Designing a minibinder against a Streptomyces MaoC family dehydratase domain

The starting design is a 79-residue minibinder that rests a helix and one edge of its sheet against the target, a MaoC family dehydratase N-terminal domain-containing protein from Streptomyces. All structures and binding effects described here come from computation rather than measurement.

Target sequence: MPRKEIVGYQLPGFSVVVERDPLRFFARTIGDLRPVCHEPAAAHAAGYPDLLVPPTYLFSLEMRRPDAYRALALLGANLRSALHAGETFTYHRQCFAGDRLDFDLKITDYTEKREGKLGLLQRTATVTRLGKPVAELTNVLAVKWDGAA

Starting design: MNFEGRRFYVVVVDYDPDGNRVEATARELTEEEFRRLAFMFGIAEANINGSKYLLVLLPIPEDEKLSKDELVRIAESLR

In silico complex, binder last:
């Protein structure tokens, strides 16, 4: 099967409830010390229902899906030969601790470079809350092939 | 990449809708923190109602002494 035929593959839906402590840990780790990301009272004072999710945190939630690397398995790729090459997020609504977020992940592109030695796998997640758009996340995985197709 | 002899940073830059830098931070990470974040992403960009947000993970040779401003410029160059 040509590797390009993976384009259009839809992963099963995945849902997660945003929890305060993992969010706090992520925010601290990236140096985001804004009280609205750490203290519920500060978030409430700012008019938020709970801790504000930092802009890049949604990808860490999406990666919690049990099938995060299913597309690599379908390609026959070695997981150790893949790297995340980049993330792009487009937000429509802010989200907060306590939100249940629904992720729908689809393979949206696959290209090869360096005479087939490097694959670029694009995955796009649509994130919703109660059916309303929150964000789109686009991830590119760089896959190193060992010269065998 | 070989992480031996490296110091690790996360750089975050916020921009206004016109593309001007509003704020930038650089935080040194332990190797454990870096490995956990790098498993997920090396470069991330967000668009939030026209404002931009950039996050970059930087492994820097430990014999290079870089200021916050230098780390920010390196991070921005990798976009």
């Amino acid at each position: 099967m040509p590797r390009k035929e993976i384009v259009g593959y839809q992963l099963p839906g995945f849902s997660v409830v945003v929890e305060r402590d993992p969010l706090r840990f992520f925010a601290r780790t990236i140096g985001d010390l804004r009280p609205v990301c750490h203290e519920p009272a500060a978030a409430h004072a700012a008019g938020y229902p709970d801790l504000l999710v930092p802009p890049t945190y949604l990808f860490s939630l999406e990666m919690r899906r049990p099938d995060a690397y299913r597309a690599l398995a379908l390609l026959g790729a070695n997981l150790r030969s893949a790297l995340h090459a980049g993330e792009t997020f487009t937000y429509h609504r802010q989200c907060f601790a306590g939100d249940r977020l629904d992720f729908d992940l689809k393979i949206t592109d696959y290209t090869e470079k360096r005479e087939g030695k490097l694959g670029l796998l694009q995955r796009t997640a649509t994130v919703t809350r109660l059916g309303k758009p929150v964000a789109e996340l686009t991830n590119v995985l760089a896959v190193k092939w060992d010269g065998a197709a | 990449m070989n992480f031996e002899g490296r110091r690790f940073y996360v750089v975050v830059v916020d921009y206004d809708p016109d593309g001007n830098r509003v704020e930038a931070t650089a935080r040194e990470l332990t190797e454990e923190e870096f490995r956990r974040l790098a498993f997920m992403f090396g470069i991330a960009e967000a668009n939030i109602n026209g404002s931009k947000y950039l996050l970059v993970l930087l492994p820097i040779p430990e014999d290079e002494k870089l200021s916050k401003d230098e780390l920010v410029r390196i991070a921005e160059s990798l976009r």

The binder's third strand, from I43 to N47, pairs through backbone hydrogen bonds with target E87, F89 and Y91. Its helix and the following loop set L37, M40 and F41 against a largely nonpolar surface that includes target F26, I30 and F59, while binder Y53 and L55 reach target T56 from the fourth strand. Each step makes one swap in the working design, the best one so far.

1. What happens with L55I, in the binder's fourth strand? Predicted binding is far weaker. Leucine lies against target I30 and T56, whereas the variant cannot be placed on the target with confidence. Isoleucine branches closer to the backbone and may fit this spot badly, but without a reliable pose that remains a guess. L55 stays.

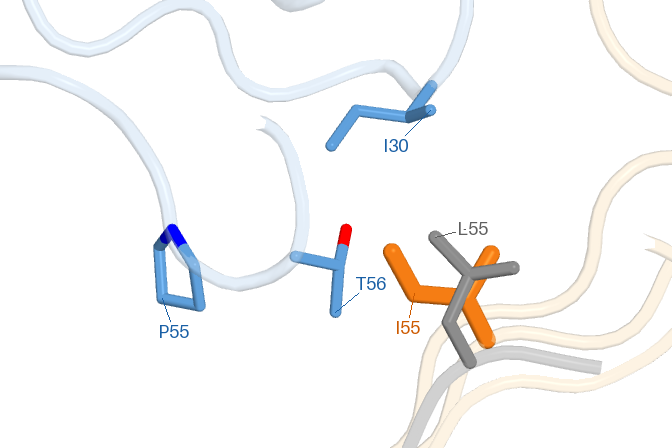
L55I beside target I30, P55 and T56, with the old side chain in gray, the new one in orange and target residues in blue. In every panel, a dashed line is a polar contact in that particular model; a bond that most other predictions lack is treated as absent in the text.

2. How does A44I fare in the binder's pairing strand? The variant is a poorer predicted binder. Alanine touches target T56 and E87, and with isoleucine the calculation finds no dependable arrangement of the complex. There may be too little room for a branched side chain, and A44 is retained.

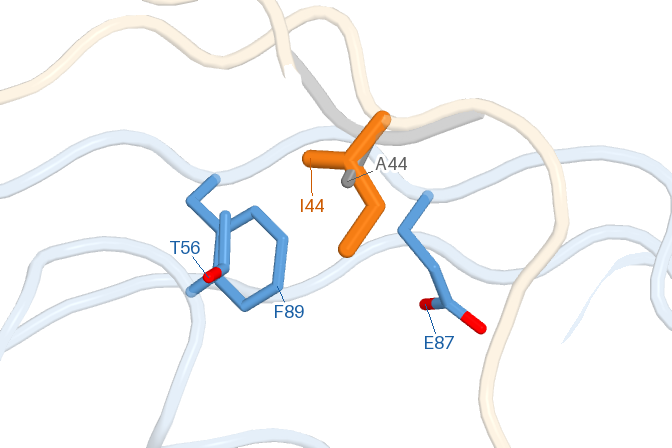
A44I, with the variant overlaid on the earlier design's pose, near target T56, E87 and F89.

3. What does R36Y do in the binder's helix? The modelled interaction gets much stronger. Arginine only grazes target F25, while tyrosine settles against F25, F26 and T29. An uncharged ring plausibly suits these two phenylalanines better than a flexible, charged chain. Although binder L29 and A44 lose their target contacts, Y36 joins the working design.

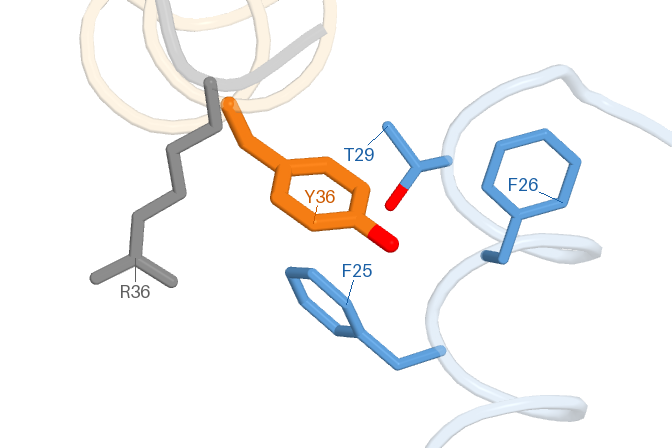
R36Y next to target F25, F26 and T29.

4. What comes of Y53H, in the binder's fourth strand? It is predicted to be beneficial. Tyrosine touches target P55 and T56; histidine keeps only P55, but binder A46 now reaches target Y91. The smaller ring may let the neighboring strand sit closer to the target. H53 is carried forward.

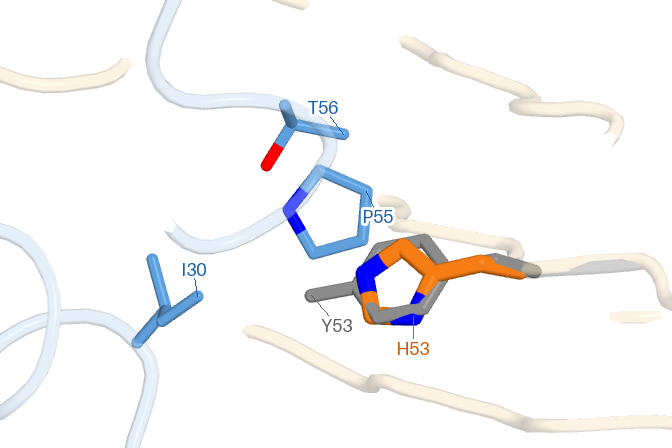
Y53H with target I30, P55 and T56.

5. How does the calculation treat V12I, in the binder's first strand? The swap is predicted to be neutral. Valine barely reaches target I30, and the longer isoleucine makes proper contact with it. That extra nonpolar contact brings no clear gain, so V12 remains.

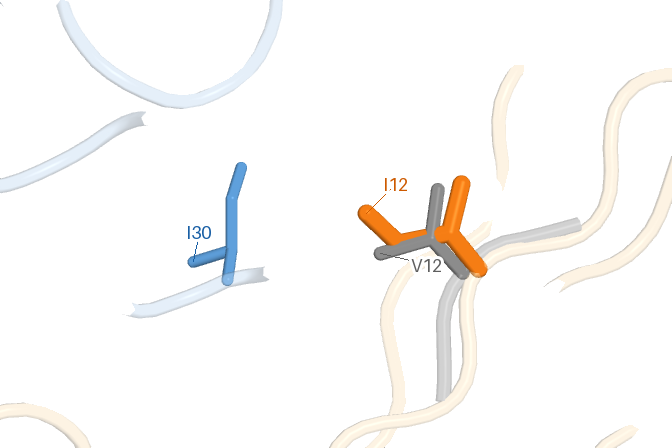
V12I near target I30.

6. What is the effect of F39S, in the binder's helix? The variant is a better predicted binder. Phenylalanine lies against target M63 and Y69, while serine gives up both and keeps the backbone hydrogen bond to target H84. Binder Y36 also loses touch with target T29. The contacts do not explain the improvement, but S39 enters the working design.

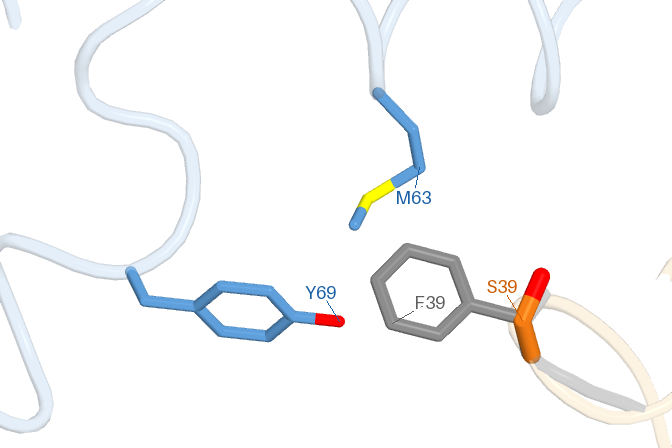
F39S alongside target M63 and Y69.

7. Where does Y36H leave the binder? Predicted binding is about the same. Tyrosine rests on target F25 and F26, whereas histidine only brushes F25, and binder M40 gains contact with target M63. Extensive packing from this position therefore seems dispensable, at least when a compact ring occupies it. Y36 is kept.

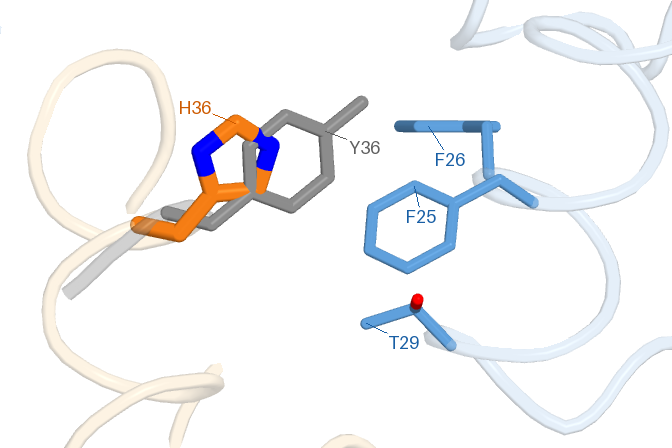
Y36H by target F25, F26 and T29.

8. What follows from L37W, in the binder's helix? It is strongly disfavored by the calculation. Leucine nestles among target F26, T29 and I30. Tryptophan trades I30 for F25 and forms a hydrogen bond to T29. Binder V12, L29 and M40 gain contacts, but E33 loses target T29, Y36 loses target F26, and S39 loses its backbone bond to target H84. The bulky ring probably shifts the helix out of place. L37 stays.

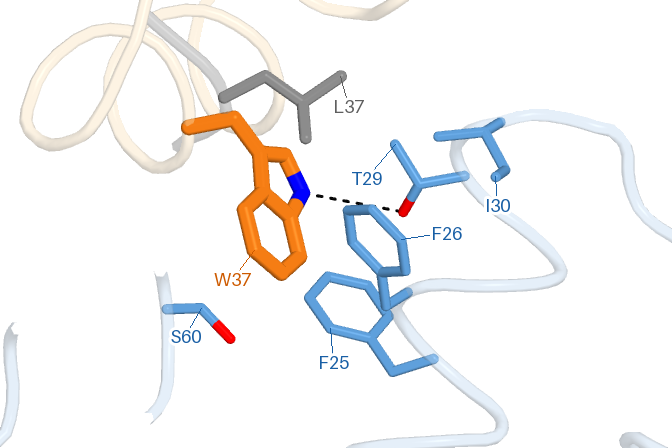
L37W among target F25, F26, T29, I30 and S60.

9. How does A46W play out in the binder's pairing strand? The modelled interaction gets much weaker. Alanine touches target F89 and Y91, and tryptophan adds P55 and T56. However, binder N47 loses its backbone hydrogen bonds to target F89 and Y91, and binder I48 leaves target P55. The large side chain appears to wedge the paired strands apart, so A46 is retained.

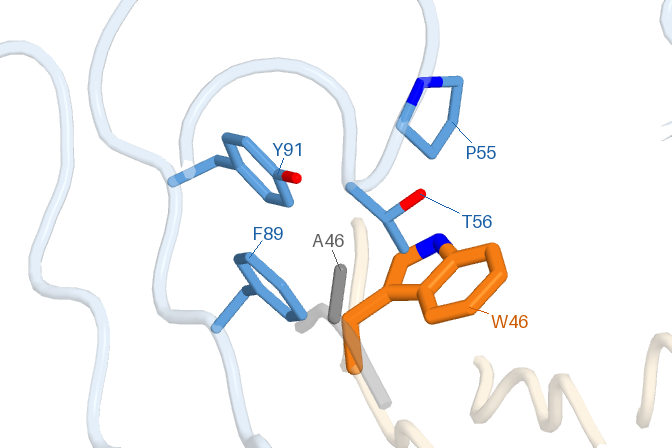
A46W with target P55, T56, F89 and Y91.

10. What about A26V, in the binder's second strand? The calculation shows no real preference. Neither alanine nor valine makes a lasting contact with the target, which likely explains why the added bulk matters so little. A26 remains.

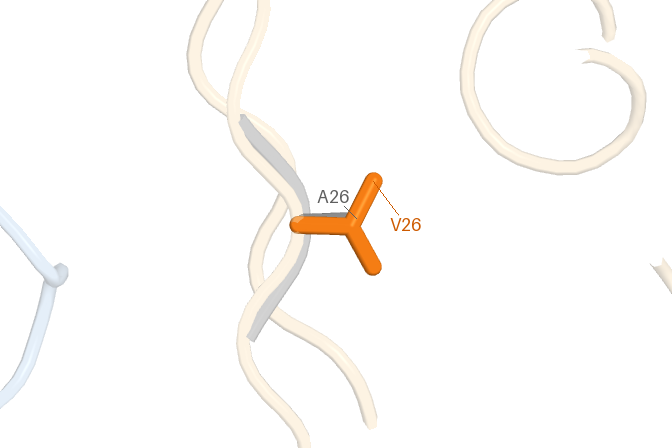
A26V, with no target residue close enough to be drawn.

11. What does G42S do in the loop after the binder's helix? It is predicted to be neutral. Glycine scarcely touches target H84, while serine forms hydrogen bonds to the backbone of H84 and A85. Such bonds may merely replace those these groups would make with water. The working design keeps G42.

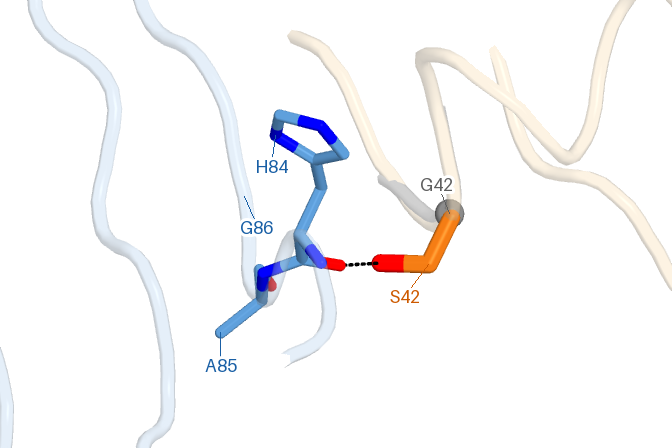
G42S beside target H84, A85 and G86.

12. How does I43V fare at the start of the binder's pairing strand? Predicted binding is essentially unchanged. Both residues make the same backbone hydrogen bond with target E87, and both are branched side chains well suited to a strand. The position seems to contribute through its main chain. I43 stays.

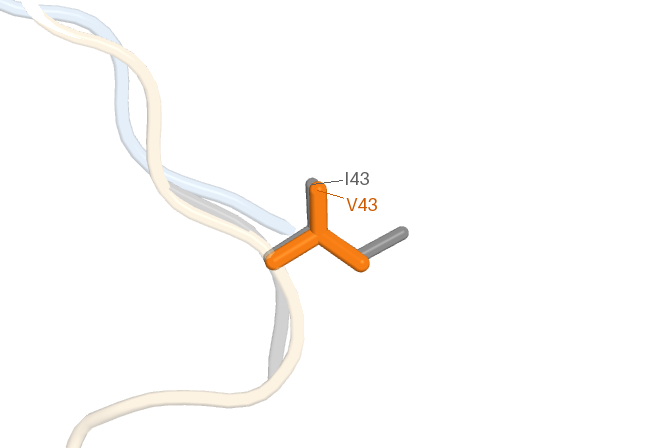
I43V, with no target residue near enough to appear.

13. What happens when H53Y returns tyrosine to the binder's fourth strand? The variant is a poorer predicted binder. Tyrosine adds target T56 to the P55 contact that histidine makes, but binder A46 loses target Y91. This mirrors step 4 and supports the idea that the larger ring hinders the adjacent strand. H53 is kept.

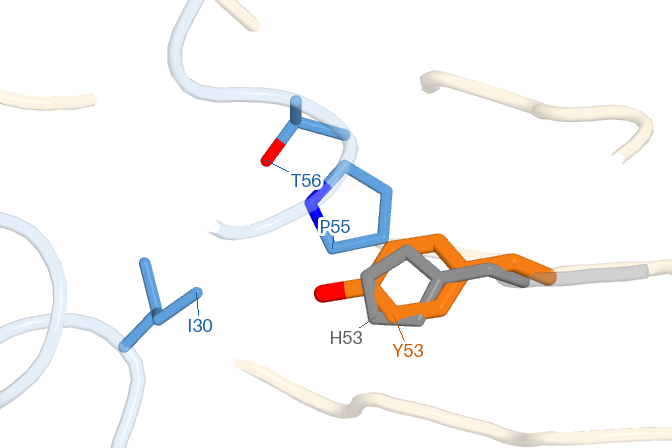
H53Y near target I30, P55 and T56.

14. What is the result of Y36R, which restores arginine to the binder's helix? Predicted binding is far weaker. Arginine touches target F25 but not F26, which tyrosine also reaches. Binder L29 and A44 regain contacts, yet L37 loses target I30 and F41 loses target T56 and F59. Since histidine is tolerated with little packing, arginine's length or charge probably does the harm by unsettling its neighbors. Y36 remains.

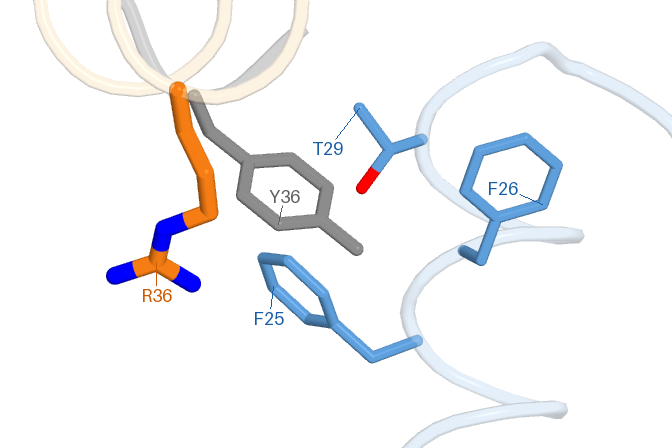
Y36R against target F25, F26 and T29.

15. How does the binder's helix take L37K? The swap is predicted to be highly deleterious. Lysine keeps leucine's contacts with target F26 and T29 but misses I30. Binder Y36 comes away from target F25 and F26, and target T56 is touched by binder A44 instead of F41. A charged group is likely costly in this nonpolar hollow. L37 is retained.

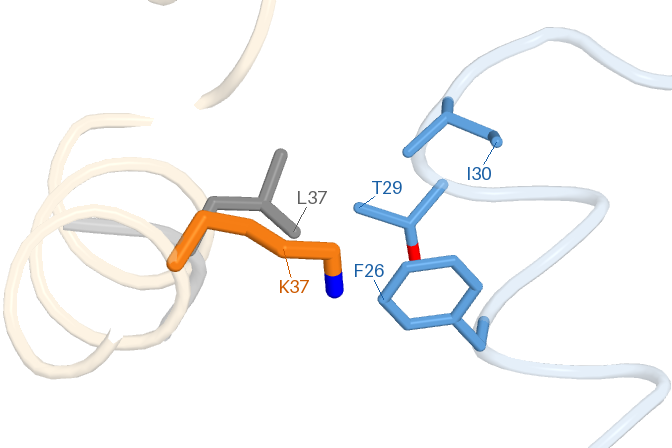
L37K among target F26, T29 and I30.

16. What does L37F do at the same helix position? It is disfavored by the calculation. Phenylalanine touches target F26, T29 and I30, just as leucine does, and binder M40 gains target M63. As with tryptophan, though, binder S39 loses its backbone bond to target H84. The site seems to need leucine's size and shape as well as its nonpolar character, and L37 stays.

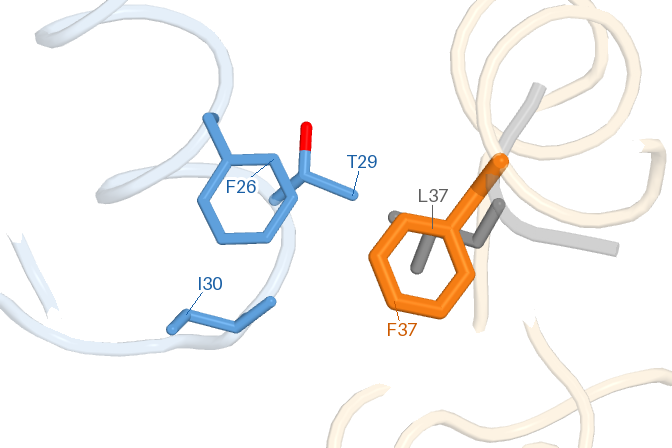
L37F with target F26, T29 and I30.

17. What comes of F41I, in the loop after the binder's helix? The modelled interaction gets weaker. Phenylalanine spans target F26, T56, F59 and E87, while isoleucine reaches only F26. Binder Y36 and A44 pick up contacts, but R27 no longer lies against target T29, nor M40 against target F59. The shorter side chain probably underfills the pocket. F41 is kept.

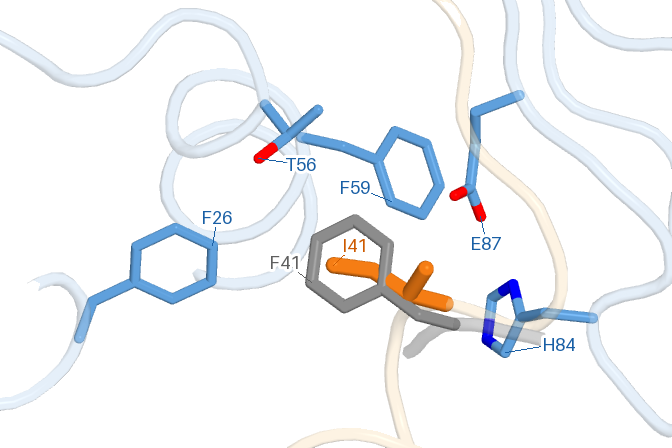
F41I surrounded by target F26, T56, F59, H84 and E87.

The best design overall carries R36Y, F39S and Y53H. It is a far better predicted binder than the starting design, and its interface is modelled with confidence.

Final design: MNFEGRRFYVVVVDYDPDGNRVEATARELTEEEFRYLASMFGIAEANINGSKHLLVLLPIPEDEKLSKDELVRIAESLR

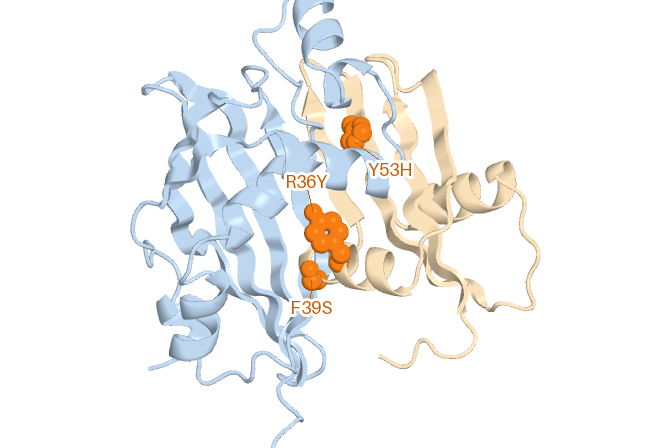
The whole final complex, with the target in pale blue, the binder in pale orange and the side chains that differ from the start as orange spheres.

The predictions favor a binder that combines strand pairing with closely fitted nonpolar packing. Binder I43, E45 and N47 form backbone hydrogen bonds along target E87, F89 and Y91, and small alanines are preferred between them at positions 44 and 46. The target surface around F26, T29, I30, T56 and F59 is best served by leucine at binder positions 37 and 55 and phenylalanine at 41, with M40 lying against target F59 and S60.

Around that core, the calculation prefers tyrosine or histidine at binder position 36 near target F25, serine over phenylalanine at 39, and histidine over tyrosine at 53 beside target P55. It disfavors arginine at 36, lysine or aromatic rings at 37, isoleucine at 41 or 55, and bulk at 44 or 46. Added contacts alone are a poor guide: they bring no predicted gain at 12 or 42, and predicted binding is weaker where they come at the expense of backbone hydrogen bonds.